# A nanobody against a Ramlibacter transcriptional regulators-like protein

The surface this nanobody covers on the Ramlibacter transcriptional regulators-like protein is part helix and part loop. The helices present a tryptophan and small aliphatic side chains bordered by charges, and the long loop is rich in proline, leucine and valine.

Target sequence: MAKVPSKALQVLAANLERLIAEHKELNSQPKLAAAAKIDQKTVYRIVTKQNEPSTDKLEKLAKALGVQTWQLLVPGLKPGALPELAVKETSEV

Starting nanobody: QVQLQESGGGLVQPGGSLRLSCAASGSTSGIELMGWYRQVPGKERELVATITTDDFTLFADSARGRFTISRGNAKNTVYLQMNNLKPEDTAVYYCWSLKQTGRYTSTWGQGTQVTVSS

The predicted pose of the binder on its target:
Amino acid sequence: MAKVPSKALQVLAANLERLIAEHKELNSQPKLAAAAKIDQKTVYRIVTKQNEPSTDKLEKLAKALGVQTWQLLVPGLKPGALPELAVKETSEV
Amino acid sequence: QVQLQESGGGLVQPGGSLRLSCAASGSTSGIELMGWYRQVPGKERELVATITTDDFTLFADSARGRFTISRGNAKNTVYLQMNNLKPEDTAVYYCWSLKQTGRYTSTWGQGTQVTVSS
């Protein structure tokens, strides 16, 4: 009997599903896995909330998807409305 | 809405330690992530560490094994424990938070200088 997935894993899984579904090229788990250079079963287990990824795997996924690693942990991440880093002295995206 | 107050920076010798603190005040409900970035003059800010509301942590490669990030009991304070400091860790360290109130709003602290020099 599996434990309830952490909030972080639930957020990550939902974000990956949304990003894959809306991605122009990496629109399937196998394509994302290939681009990120990680095992396809690893992507599957993350998306199905079975395993939390290592930091290394999380970074590879973020790079392949064109987002920053911390953004994958933000609930409700949308490809067209990524959260921005605003600096104190007004750095604009 | 959110205000971040940093403390704990300073001058330290190589191999030394510092503990940075960041206290969030104001409308802190809805903060999803907090963390630390650092900036060396002439370079872009770079991630050091982040922590989620359920204490999942993410570290940059340069920080792994030497730094830890944690929350205080009230969850509105975040600490960065920096051990075995090296000259290349010299930078302004910024506390950062991300809040969701229908849209994502990021907030930065004023920054605290960390200088590692013999």

Numbering is sequential along each chain and follows no antibody scheme. All structures are computed, and every effect on binding is judged from a prediction model's assessment of the interface, not measured. Each step alters the baseline, the best design so far.

## Step 1: L58E and Y104T

Binder Leu58 rests on target Thr55, Thr69 and Trp70. Binder Tyr104 lies against target Val74 and Pro83 and hydrogen-bonds to the Pro75 backbone. The variant ranks lower and is dropped. It cannot be placed reliably on the target, possibly because both changes sacrifice nonpolar contact.

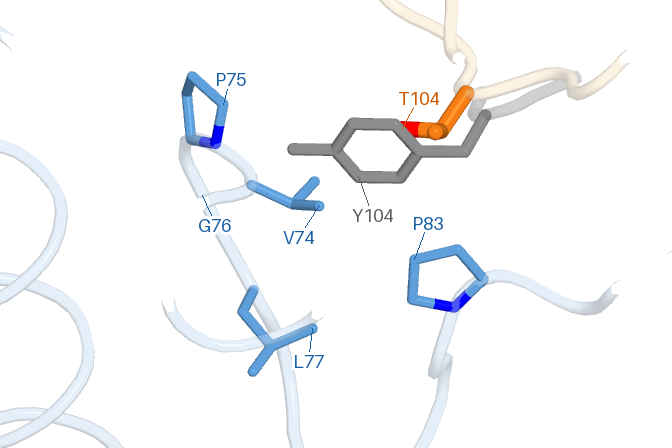
Y104T overlaid on the baseline pose, with the old side chain gray, the new one orange, and target residues including Val74 and Pro83 blue. Only one of the repeated predictions is pictured each time, with dashes for its possible hydrogen bonds; the discussion ignores those that don't recur across predictions.

## Step 2: D54G and F56N

In CDR2, Asp54 hydrogen-bonds to the target backbone at Lys7 and Ala8, while Phe56 meets target Ala8, Glu52, Leu58 and Leu73. The pair underperforms in silico. No dependable binding mode emerges; losing the ring or loosening the loop could be responsible.

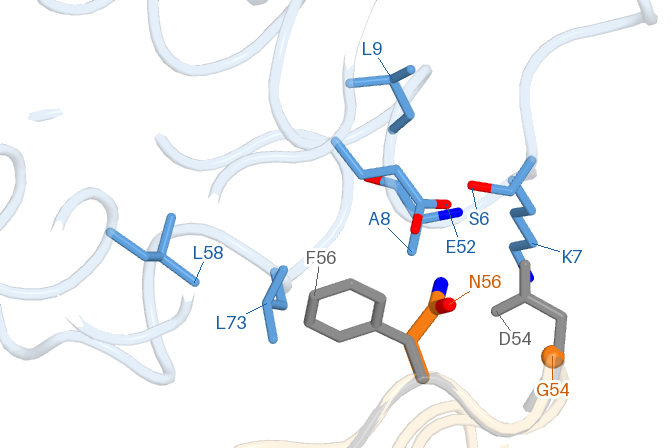
F56N and D54G overlaid on the baseline pose, near target Lys7, Ala8 and Leu73.

## Step 3: F56W, L58V and S106K

Binder Phe56 and Leu58 cover the target helices, and binder Ser106 hydrogen-bonds to the target backbone at Glu84 and Ala86. This combination scores below the baseline. Its contacts are uncertain, though a bulkier ring beside a shorter aliphatic group may fit poorly.

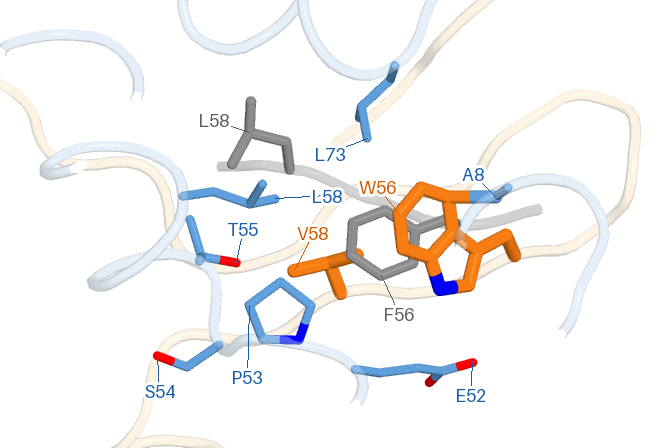
F56W and L58V near target Ala8, Thr55 and Leu73.

## Step 4: L33P, F59W and L98V

Binder Leu33 touches target Trp70, Leu73 and Val74, and binder Leu98 touches target Val74 and Pro83. Binder Phe59 only grazes the surface. A weaker binder is expected. With no reliable pose, distortion of CDR1 by proline is just one possible cause.

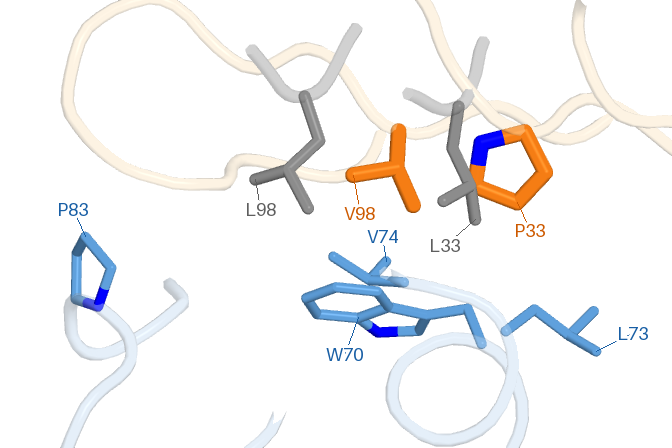
L33P and L98V near target Trp70, Val74 and Pro83.

## Step 5: W96M and S106I

Binder Trp96 spans target Trp70 and Leu85, while binder Ser106 bonds to the loop backbone. The design ranks lower. Its placement is doubtful, perhaps because methionine cannot replace the broad indole face.

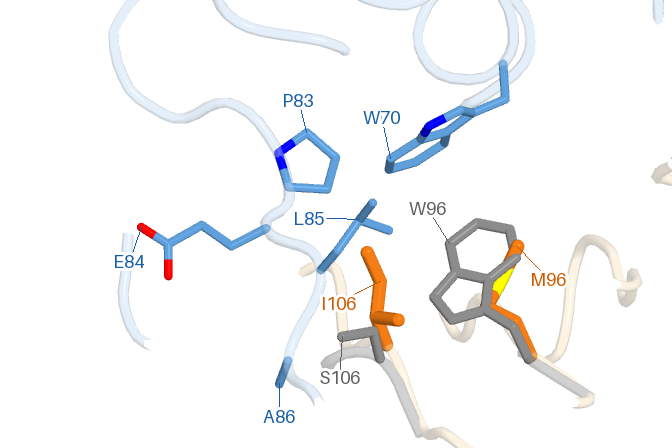
S106I and W96M overlaid on the baseline pose, near target Trp70 and Leu85.

## Step 6: Y104N

Only binder Tyr104 changes, the residue lying against target Val74 and Pro83. Asparagine underperforms tyrosine in silico. No convincing complex is predicted, suggesting that a short amide cannot do the ring's work on this nonpolar loop.

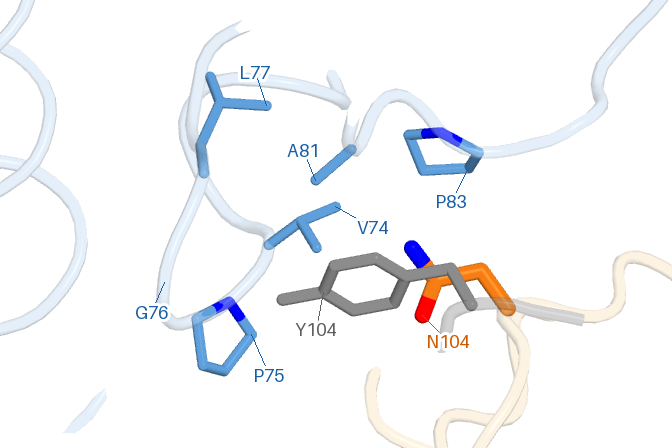
Y104N near target Val74, Pro75 and Pro83.

## Step 7: D54E, F56N and L98N

Binder Asp54 and Phe56 both meet target Ala8, while binder Leu98 covers target Val74 and Pro83. The result scores below the baseline. New contacts cannot be assigned, but placing two amides against nonpolar surface is plausibly costly.

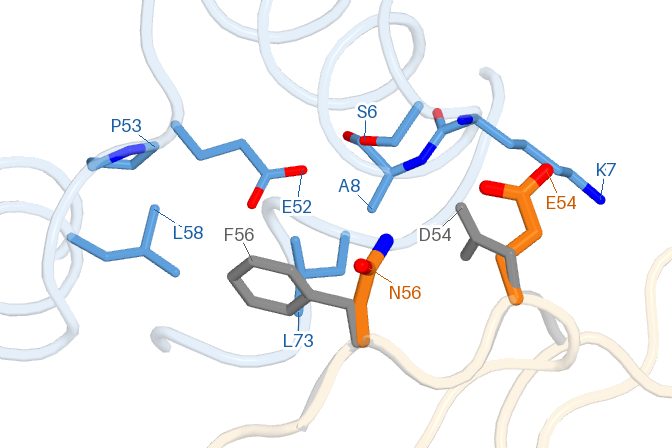
F56N and D54E overlaid on the baseline pose, near target Lys7, Ala8 and Leu73.

## Step 8: T50I, L58E and L98Y

Binder Thr50 brushes target Trp70, on which binder Leu58 rests, and binder Leu98 faces the loop. The variant is expected to bind more weakly. Its pose is unresolved; as in step 1, a carboxylate beside the indole may be unfavorable.

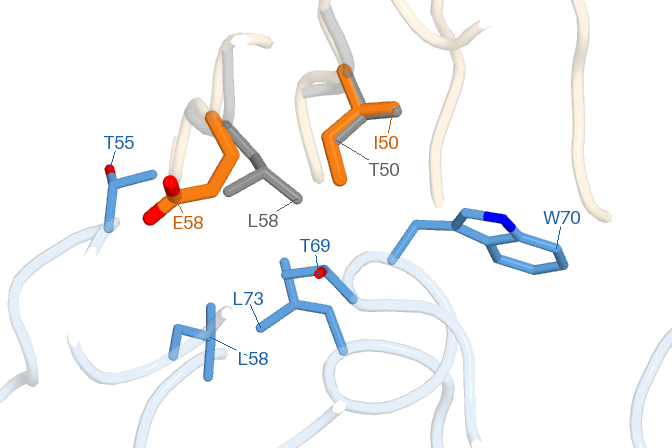
L58E and T50I overlaid on the baseline pose, near target Thr69 and Trp70.

## Step 9: E32M, D54N and L98D

Binder Glu32 forms a salt bridge with target Lys7, whose backbone bonds to binder Asp54. Binder Leu98 sits on the loop. These changes rank lower, leaving the starting design as the baseline. No trustworthy pose results, though burying a charge at position 98 is a possible penalty.

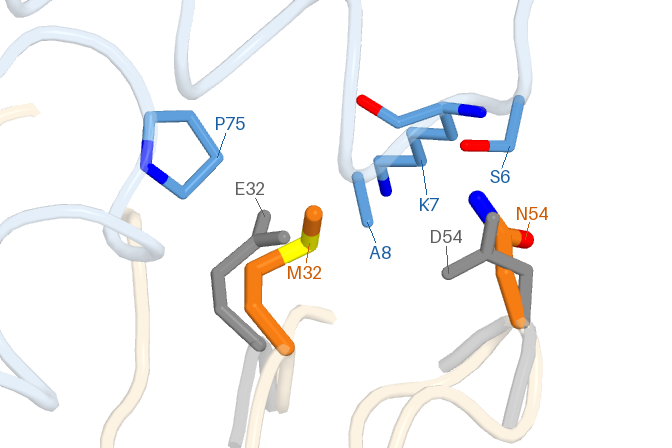
D54N and E32M overlaid on the baseline pose, near target Lys7 and Pro75.

## Step 10: D54Y and F59N

Binder Asp54 holds the backbone of target Lys7 and Ala8, whereas binder Phe59 scarcely reaches target Thr55 and Glu59. The pair ranks far higher and becomes the baseline.

The new Tyr54 lies across target Lys7, Ala8 and Val11 and hydrogen-bonds to the Leu73 backbone. Binder Asn59 makes no lasting contact. Binder Leu58 gains target Leu73, while some contacts disappear, including the salt bridge from binder Glu32. Tyrosine probably helps by combining nonpolar coverage with a hydroxyl that reaches a second helix, although the two changes are not tested separately.

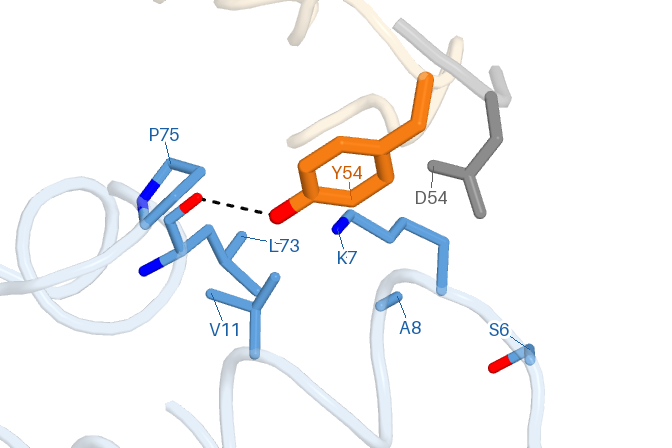
D54Y near target Lys7, Ala8, Val11 and Leu73.

## Step 11: Y54D and Y104R

Binder Tyr54 bridges the helices, and binder Tyr104 touches target Val74 and Pro83. Replacing both underperforms in silico. Asp54 recovers its backbone bonds, and Arg104 keeps the loop contacts while bonding to the backbone of target Pro75. This fits a benefit from Tyr54, but the arginine may also carry a cost.

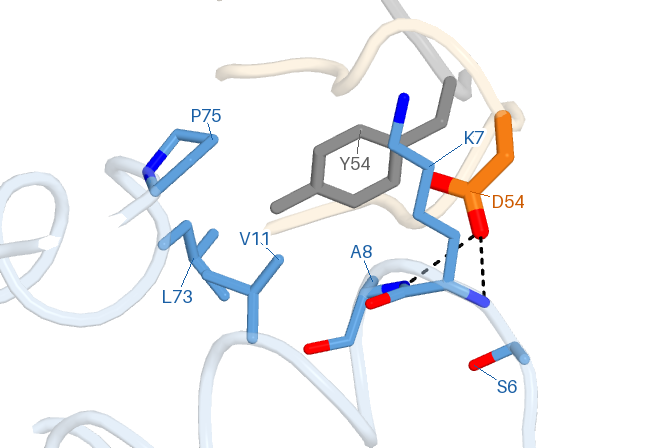
Y54D near target Lys7, Ala8, Val11 and Leu73.

## Step 12: L98I, S106R and T107S

Binder Leu98 now touches target Trp70, Val74 and Pro83. Binder Ser106 bonds to the backbone of target Glu84, and binder Thr107 has no regular partner. The variant ranks about level, so the baseline stays. Ile98 retains only target Trp70, while Arg106 leans on target Leu85; losses and gains may cancel.

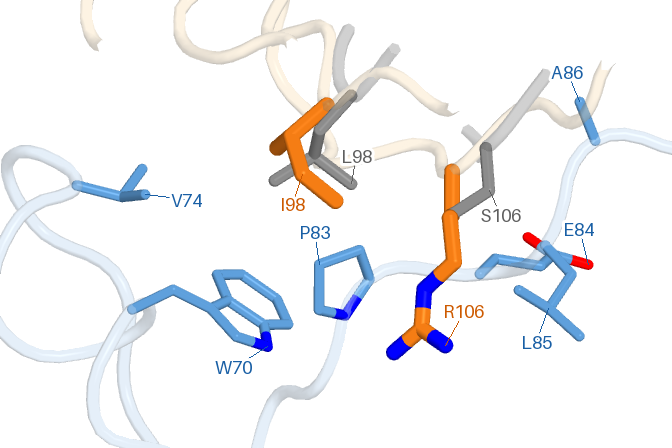
S106R and L98I near target Trp70, Pro83 and Leu85.

## Step 13: F56N, L58V and S106G

Binder Phe56 covers target Ala8, Leu58 and Leu73; the binder's own Leu58 covers target Thr69, Trp70 and Leu73. Binder Ser106 bonds to the loop. This design scores far below the baseline. It has no credible pose, plausibly because two neighboring hydrophobic supports shrink together.

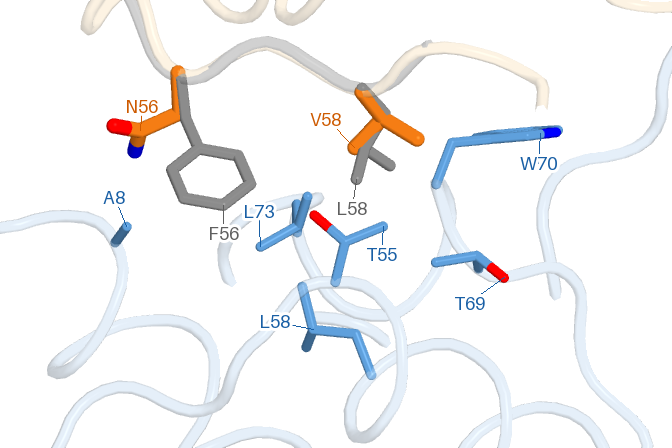
L58V and F56N overlaid on the baseline pose, near target Ala8, Trp70 and Leu73.

## Step 14: F56Y, W96E and Y104R

Three binder rings are involved: Phe56 on the helices, Trp96 on target Trp70 and Leu85, and Tyr104 on the loop. The variant ranks lower. Tyr56 loses target Leu58, Glu96 loses target Trp70, and Arg104 shifts toward target Gly76, Leu77 and Ala81. Thinner packing on the helices is a likely reason.

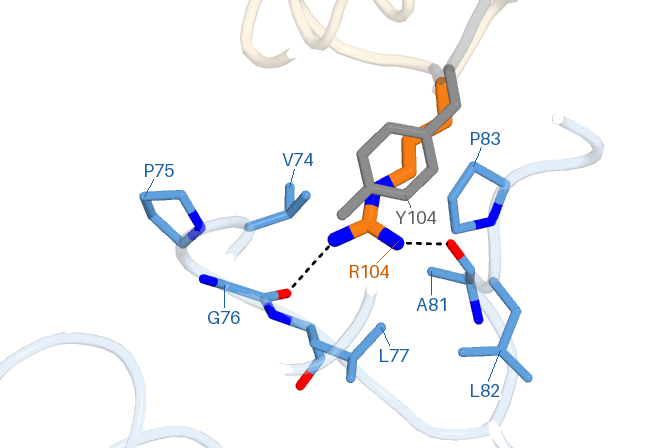
Y104R near target Gly76, Leu77, Ala81 and Pro83.

## Step 15: T53S

Binder Thr53 has no persistent contact with the target. Serine outperforms it in silico and is carried forward. Ser53 also lacks a partner, but binder Tyr54 gains target Pro75, and binder Tyr104 bonds to the backbone of target Gly76. Removing the methyl group may let CDR2 settle differently.

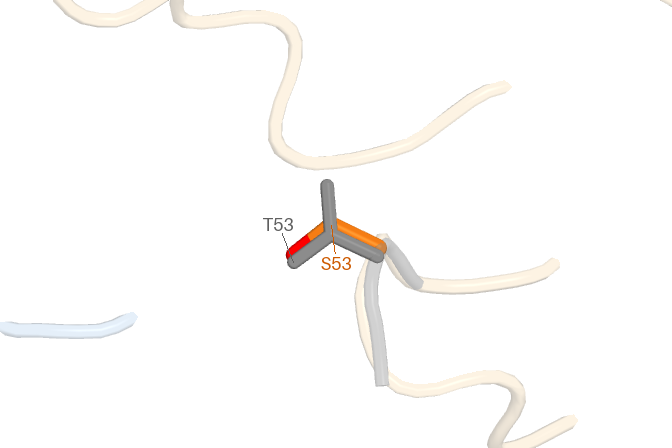
T53S, with no target residue close enough to be drawn.

## Step 16: L33V, R103G and S106I

Binder Leu33 touches target Trp70 and Val74, binder Arg103 has no stable partner, and binder Ser106 bonds to the backbone of target Glu84. The combination scores above the baseline and is kept.

Val33 retains target Trp70, which binder Thr50 now also meets, and Ile106 rests on target Leu85. Gly103 has no steady contact. Binder Tyr37 loses its hydrogen bond to target Trp70, and binder Tyr104 loses target Val74 and Gly76. The new nonpolar packing may outweigh these losses, but no single change can be credited.

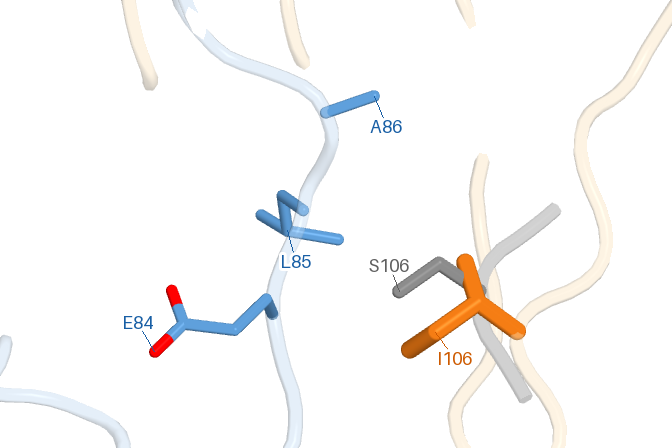
S106I near target Glu84, Leu85 and Ala86.

## The resulting design

The best design carries L33V, T53S, D54Y, F59N, R103G and S106I. It ranks far above the start, and its interface is predicted with confidence.

Final sequence: QVQLQESGGGLVQPGGSLRLSCAASGSTSGIEVMGWYRQVPGKERELVATITSYDFTLNADSARGRFTISRGNAKNTVYLQMNNLKPEDTAVYYCWSLKQTGGYTITWGQGTQVTVSS

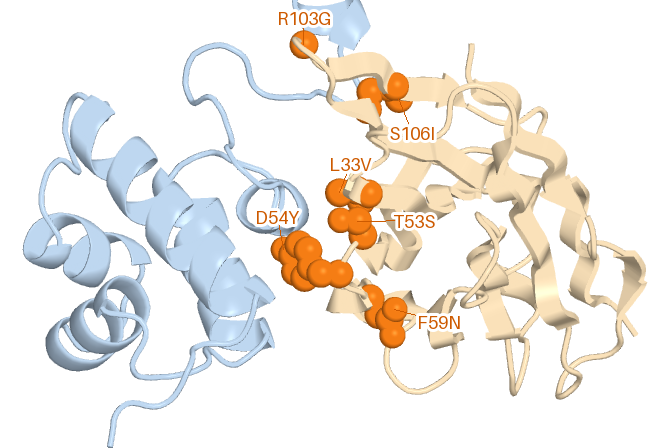
The final complex, with the target pale blue, the binder pale orange and side chains that differ from the start as orange spheres.

## What this target wants from a binder

The predictions favor broad nonpolar coverage, supplemented by hydrogen bonds to the target backbone. On the helices, that means tyrosine at binder position 54, phenylalanine at 56 and leucine at 58, all engaging target Leu73, with serine preferred to threonine at 53.

Binder Trp96 and Leu98 link target Trp70 to the loop, and a smaller aliphatic residue suffices at 33. Along the loop, the favored design has tyrosine at 104 against target Pro83 and isoleucine at 106 against target Leu85, although that isoleucine also appears in a lower-ranking pair with W96M.

The predictions disfavor designs that put short polar or charged side chains at binder positions 56, 58, 96, 98 or 104. Among these, only position 104 is tested alone, so the other cautions are inferred from combined changes.